The target is a DUF4160 domain-containing protein from Selenomonadaceae.

Target sequence: MRGDRLYFYYTICLFVRMKKVFTMPIICMFDGIKIYIYVERNERHSVPHLHAYYAEHSIVVDFEGNVLEGSLPRKKQAMLVAWTMMHEDELRANYDLMLEGQLPFRIDPLR

Starting minibinder sequence: QETPEQLAERYNELGELVDRVHDTIKEMLGPDTPDAKELMAIVTRLADEGLQRIADAYMERAAQ

Folding the sequences together gives this model.
């Protein structure tokens, strides 16, 4: 049996994840860093977190600034972590809104 | 709405947060590097705006 069905399923799953990321409202953007919060079906037991992207890099950070997954270039990662710590209360408020099915609000950039 | 005591607490909490953020920047980038100094200055400037708003609110409430 060829792997055609597994490849097709994998491709569909990747497409759905990519599309989901691109359709989520942006929380903040600065210095080429784009920041999103999204609640996935399987996040019931997950620590509240954000997703951020810089060029081809991606990272997941909790609202205390701890890196959960991925990385950015060192200076960009430090900027993101600093921003996250400075805005923890606003990030938690946005996460609670999104859990209730409401739109998040924009947060001021690091500047 | 907030009391002068609550505003003073927020003022102190923001200062402590800035200290923690500065420490984290030093850990990530090194304590005396140009990049760390630049980022800490940005954080300080952002915090000063917030500290000023809290101080202004405190003075308004204390004047009542």
């Amino acid at each position: 049996m060829r792997g055609d069905r597994l490849y097709f399923y994998y491709t569909i799953c990747l497409f759905v994840r990519m599309k989901k990321v691109f359709t989520m409202p942006i929380i903040c953007m600065f210095d080429g860093i784009k920041i999103y919060i999204y609640v996935e079906r399987n996040e019931r037991h997950s620590v509240p977190h954000l997703h951020a992207y810089y060029a081809e890099h991606s990272i997941v950070v909790d609202f205390e600034g701890n890196v959960l997954e991925g990385s950015l270039p060192r200076k960009k990662q430090a900027m993101l972590v600093a921003w996250t710590m400075m805005h923890e209360d606003e990030l938690r408020a946005n996460y609670d809104l999104m859990l209730e099915g409401q739109l998040p609000f924009r947060i001021d950039p690091l500047r | 709405q907030e009391t002068p005591e609550q505003l003073a607490e927020r003022y102190n909490e923001l200062g402590e947060l800035v200290d923690r953020v500065h420490d984290t920047i030093k850990e990530m980038l090194g304590p005396d590097t140009p990049d760390a100094k630049e980022l800490m200055a940005i954080v300080t400037r952002l915090a000063d705006e917030g500290l000023q708003r809290i101080a202004d609110a405190y003075m308004e409430r204390a004047a009542q």

All structures and binding outcomes here are computational predictions, and none has been measured.

How would you rate the binder mutations M28→F, L29→I and I42→V together: do they help, hurt, or have no effect?

Prediction: They hurt badly. In the parent sequence, M28 and L29 on helix 1 cover target R74, Q77, A78 and V81, while I42 on helix 2 meets target L110 and R111. The variant has no reliable bound structure. All three positions stay hydrophobic, suggesting that shape matters, but no single mutation can be blamed.

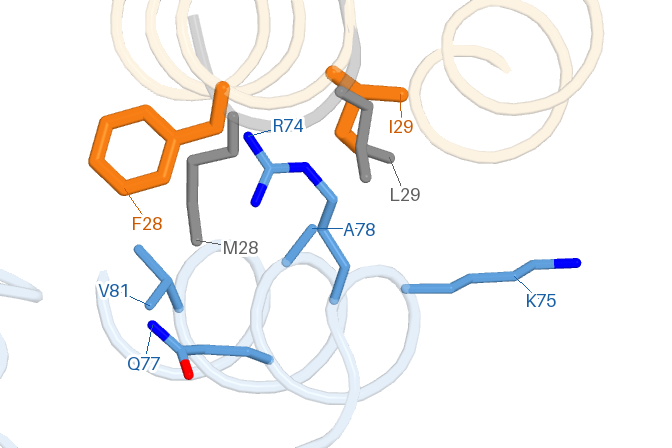
M28→F and L29→I are overlaid on the parent's pose near target R74, A78 and V81, with old side chains gray, new ones orange and target residues blue. In every panel, a dashed line is a polar contact in that particular model; the text follows the consensus of the predictions, so the two can differ.

Does D48→N favour or disfavour binding to the target?

Prediction: It probably disfavours binding. Neither side chain at this helix 2 position keeps in contact with the target, so the contacts offer no explanation.

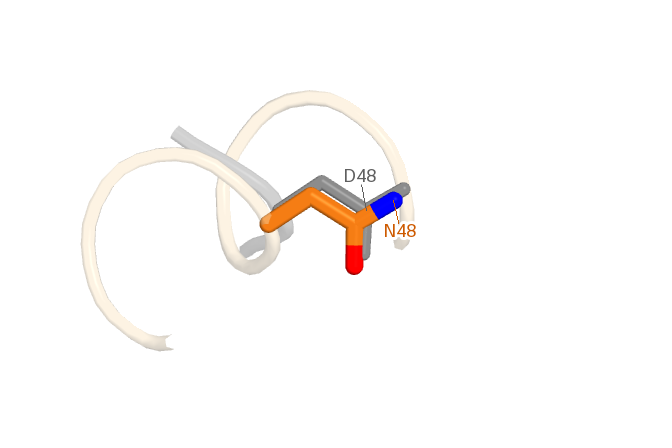
D48→N is shown with no target residue nearby.

Is the M28→N variant a stronger binder than the parent sequence?

Prediction: No, much weaker. Binder M28 lies against target Q77, A78 and V81, and its backbone hydrogen-bonds to target R74. With asparagine, the binder cannot be placed with confidence. A polar amide may be costly to bury beside alanine and valine.

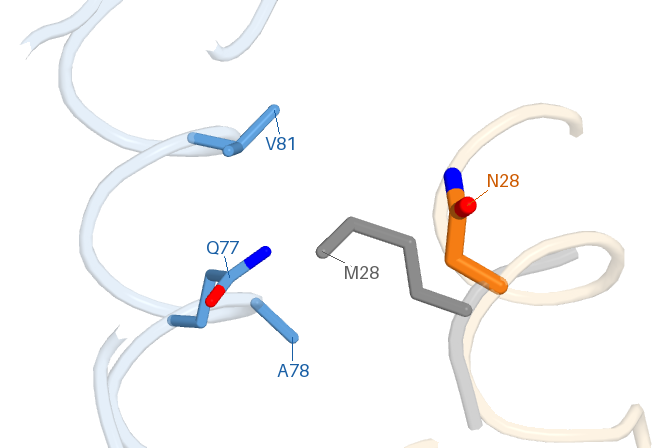
M28→N is overlaid on the parent's pose beside target Q77, A78 and V81.

Suppose L39→K were present. Would the design become a poorer binder?

Prediction: Yes, a far poorer one. From helix 2, binder L39 rests on target A78 and M79. Lysine would bring a charge into this nonpolar contact, which may be why no convincing complex emerges.

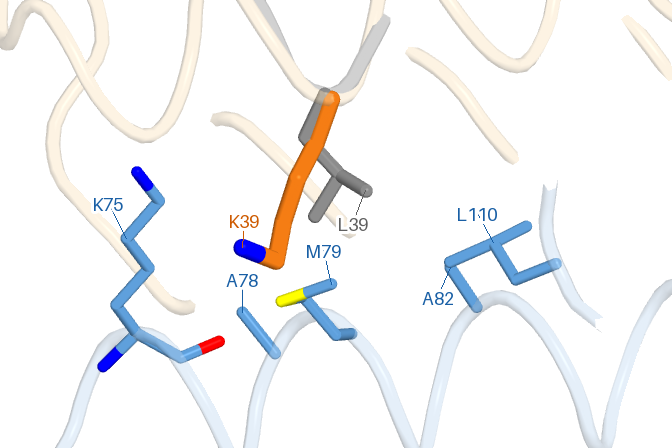
L39→K is overlaid on the parent's pose near target K75, A78 and M79.

How would you characterise the effect of V21→A on binding?

Prediction: Very unfavourable: binding suffers greatly. Binder V21, on helix 1, fits against target A82, M85 and M86, whereas the variant finds no dependable placement. Alanine is also nonpolar but is probably too small to fill this space.

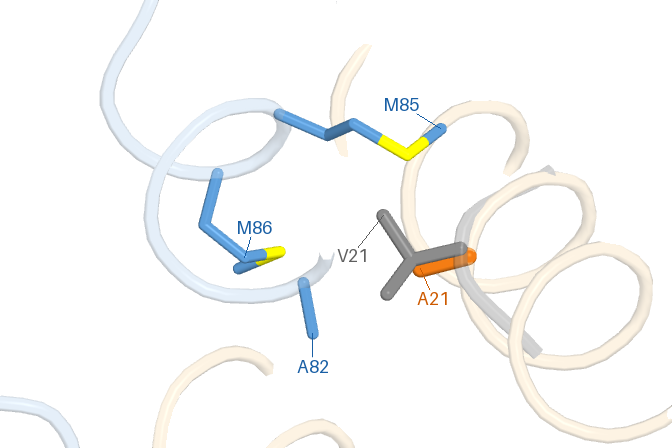
V21→A is overlaid on the parent's pose beside target A82, M85 and M86.

Could you tell me whether L29→Q, L39→F and I42→F together improve affinity?

Prediction: No, affinity drops sharply. The original residues meet target R74, A78, M79, L110 and R111, and the variant has no clear binding mode. Added polarity at binder position 29 or aromatic bulk on helix 2 could be responsible.

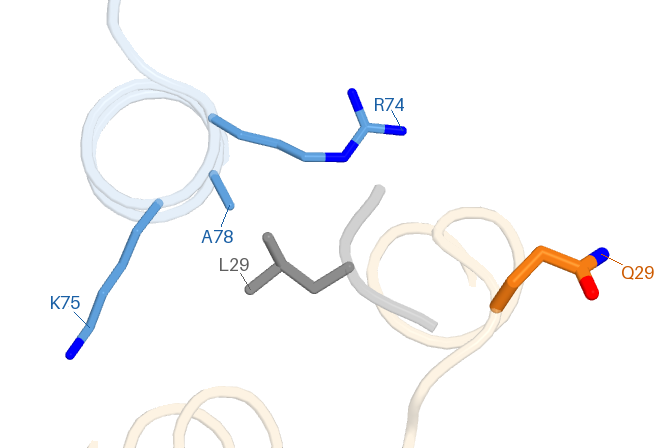
L29→Q is overlaid on the parent's pose near target R74, K75 and A78.

Is the combination of L17→H, D35→Y and A47→H helpful, harmful or neutral?

Prediction: Very harmful. Binder L17, on helix 1, contacts target M85 and M86. On helix 2, D35 forms a salt bridge with target K75, and A47 grazes target M86. No trustworthy complex remains, perhaps because the charge pair is lost or polar rings suit the methionines poorly.

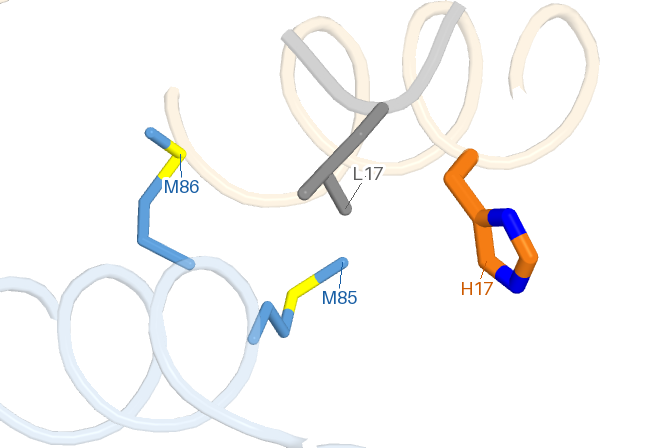
L17→H is overlaid on the parent's pose beside target M85 and M86.

Does D23→A favour or disfavour binding?

Prediction: It strongly favours binding. This helix 1 position has no lasting target contact before or after, so contacts do not explain the gain. Alanine suits helices better than aspartate and may steady the binder's fold. This variant becomes the parent sequence.

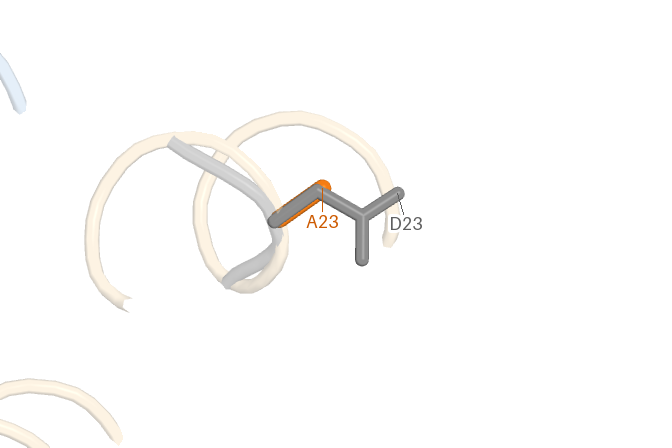
D23→A is shown with no target residue nearby.

Is the variant with N12→K, V18→T and L46→E a stronger binder than the parent sequence?

Prediction: Yes, stronger. Binder positions 12 and 18, on helix 1, stay out of the interface. On helix 2, position 46 trades leucine's contact with target M86 for light contacts with target H87, P109, L110 and R111. Glutamate may complement that arginine's charge, though its contribution is not isolated. All three mutations join the parent sequence.

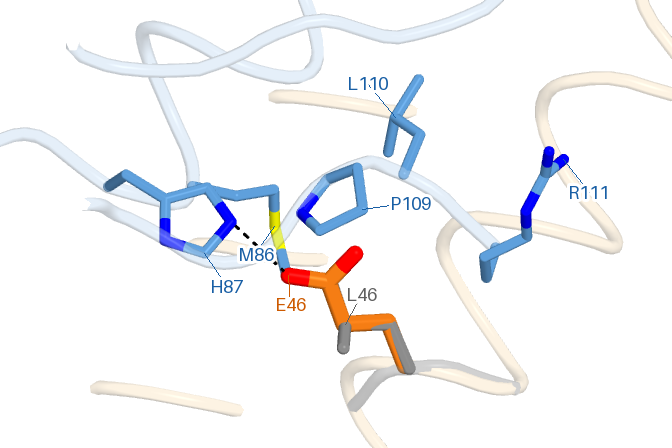
L46→E is shown with target M86, H87, P109, L110 and R111.

Suppose T24→I, M28→L and L29→M were present. Would the design bind more poorly?

Prediction: Yes, more poorly. Binder position 24, on helix 1, still meets target M85, but position 28 loses target Q77. Position 29 shifts from target R74 to K75, giving up the backbone hydrogen bond it makes in the current parent. Hydrophobicity alone seems insufficient to preserve the fit.

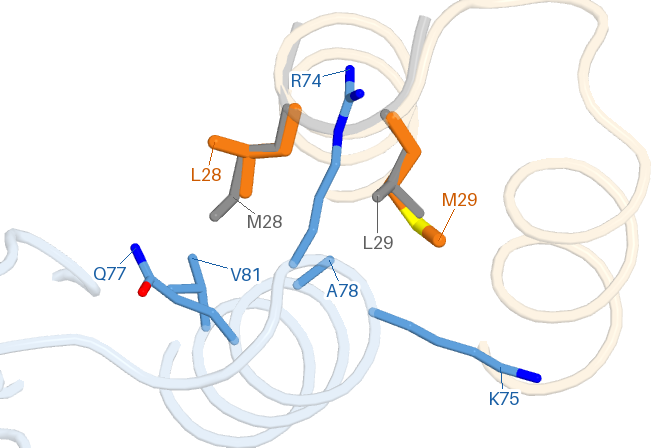
M28→L and L29→M are shown with target R74, K75, Q77, A78 and V81.

What effect does L29→K have on binding?

Prediction: A very unfavourable one. Binder L29 nestles against target R74 and A78, and with lysine the bound arrangement becomes uncertain. The new positive charge is plausibly repelled by target R74 and K75.

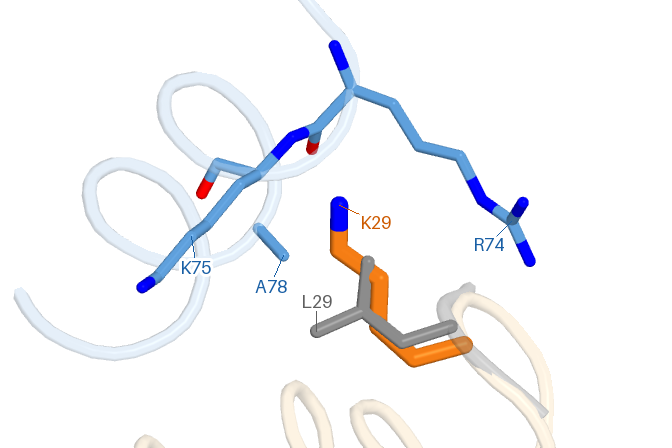
L29→K is overlaid on the parent's pose near target R74, K75 and A78.

Do A8→E, D19→P and I42→T together improve affinity?

Prediction: No, affinity is roughly steady. Binder positions 8 and 19, on helix 1, remain outside the interface, and T42 only brushes target L110 and R111, where isoleucine sat more closely. Binder E49 gains a salt bridge to target R111, while binder E13 approaches the similarly charged target D89. These effects may cancel. The mutations are not kept.

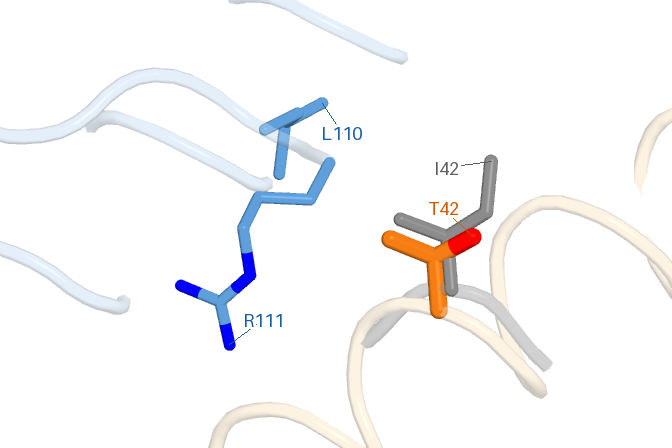
I42→T is shown with target L110 and R111.

How would you rate L14→Y, L17→N and L29→E together: helpful, harmful or neutral?

Prediction: Harmful. Binder position 14, on helix 1, stays clear of the target. Binder N17 exchanges nonpolar contact with target M85 and M86 for a hydrogen bond to the M85 backbone, and binder E29 keeps target A78 but loses R74. Losing these leucine contacts may outweigh both the new bond and binder L39's added contact with target A82.

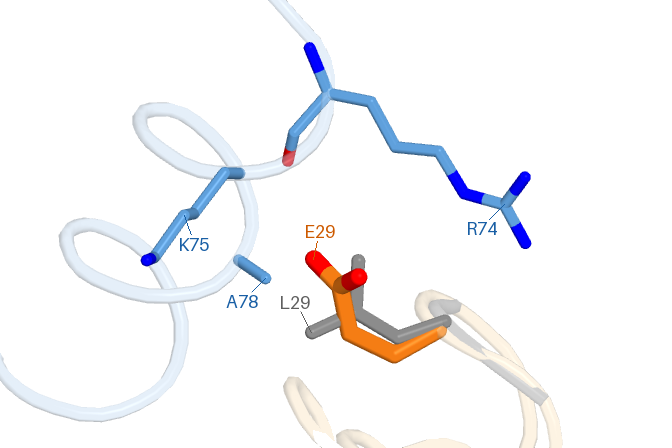
L29→E is shown with target R74, K75 and A78.

Do E13→R, E16→A and T18→N together favour or disfavour binding?

Prediction: They do neither. None of these helix 1 positions engages the target consistently, before or after. A salt bridge appears between binder E49 and target R111, again without a net gain, and the parent sequence stays as it is.

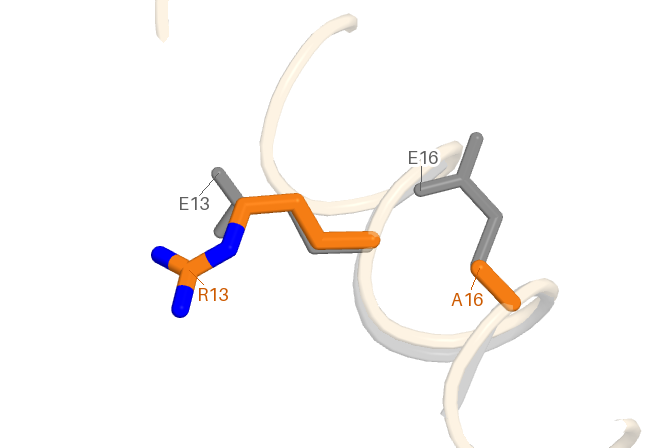
E13→R and E16→A are shown with no target residue nearby.

Is the variant with T24→Y, L29→N and L39→M a stronger binder than the parent sequence?

Prediction: No, far weaker. The parent's residues touch target M85, R74, A78 and M79, while the variant lacks a credible docked position. Extra bulk, polarity and altered shape arrive together, so their effects cannot be separated.

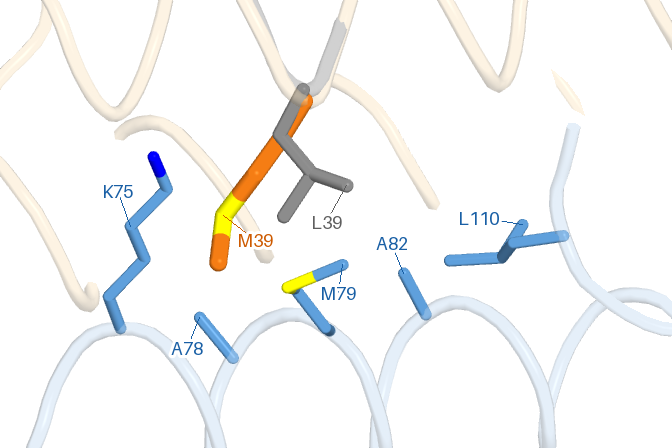
L39→M is overlaid on the parent's pose near target K75, A78 and M79.

Suppose T24→I, L39→F and E46→K were present. Would the design become a poorer binder?

Prediction: Yes, a much poorer one. Binder I24 retains target M85, and binder K46 lies against target R111 and hydrogen-bonds to its backbone. However, position 39 exchanges target A78 for K75, binder M28 loses target V81, and binder E38 loses its salt bridge to target K75. The larger ring may displace its neighbours, though the charge reversal could also contribute.

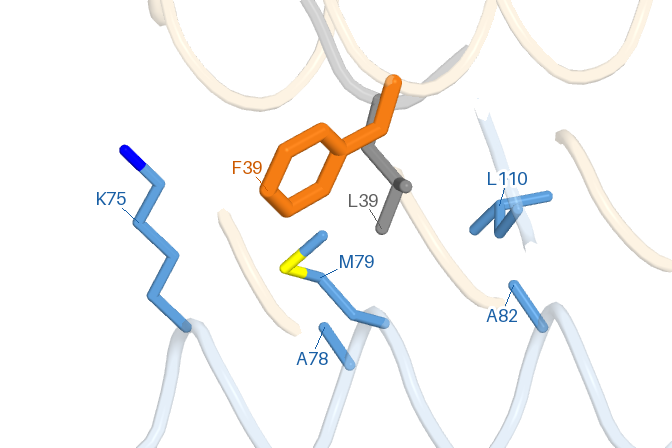
L39→F is shown with target K75, A78, M79, A82 and L110.

How would you characterise the effect of L17→E?

Prediction: Unfavourable: binding suffers. Leucine sits against target M85 and M86, but glutamate only skims them. A charged side chain is probably a poor partner for these methionines.

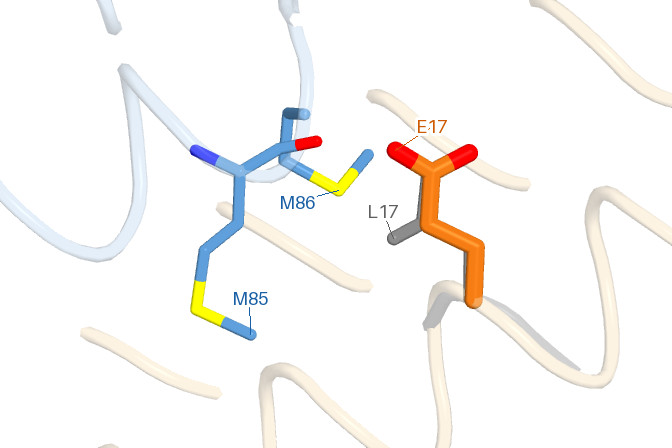
L17→E is shown with target M85 and M86.

Could you tell me whether M28→G improves affinity?

Prediction: No, affinity is about the same. Glycine loses the side-chain contacts with target Q77, A78 and V81 but keeps the backbone hydrogen bond to target R74. Methionine's side chain thus seems dispensable here. The earlier cost of M28→N may reflect the introduced amide or the different parent sequence. Glycine is not carried forward.

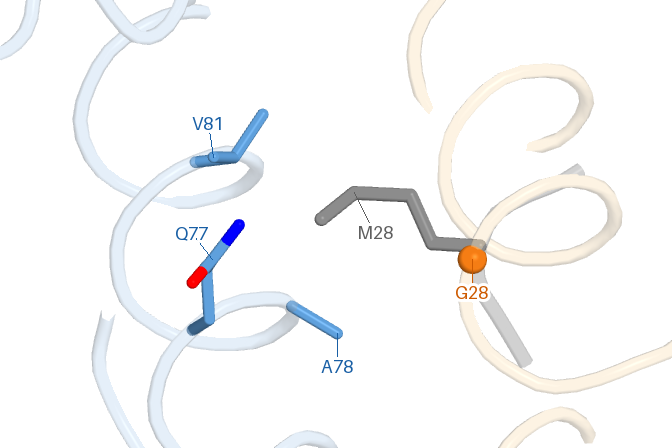
M28→G is shown with target Q77, A78 and V81.

The best design overall carries N12→K, V18→T, D23→A and L46→E and is predicted to bind far better than the start. Its confidently modelled interface retains most original contacts and adds hydrogen bonds from the binder's L29 backbone to target R74 and from binder R45 to the target's R111 backbone.

Final sequence: QETPEQLAERYKELGELTDRVHATIKEMLGPDTPDAKELMAIVTREADEGLQRIADAYMERAAQ

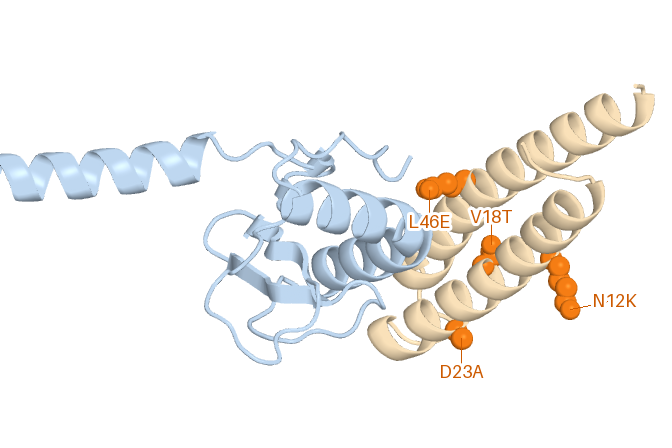
The final complex is shown with the target pale blue, the binder pale orange and side chains that differ from the start as orange spheres.

The predictions favour a binder that covers the target helix around A78, M79, A82, M85 and M86 with well-fitted nonpolar side chains. Single mutations support leucine at binder positions 17, 29 and 39 and valine at 21. Binder T24, I25, I42 and V43 extend the interface, and acidic D35 and E38 pair with target K75, although none is tested alone. Binder position 28 accepts methionine or glycine, both preserving its backbone hydrogen bond. Alanine is favoured at 23, outside the interface, while glutamate at 46 is supported only alongside K12 and T18. The predictions argue against glutamate at 17, shrinking 21 to alanine, asparagine at 28, lysine at 29 or 39, and reshaping several nonpolar contacts at once.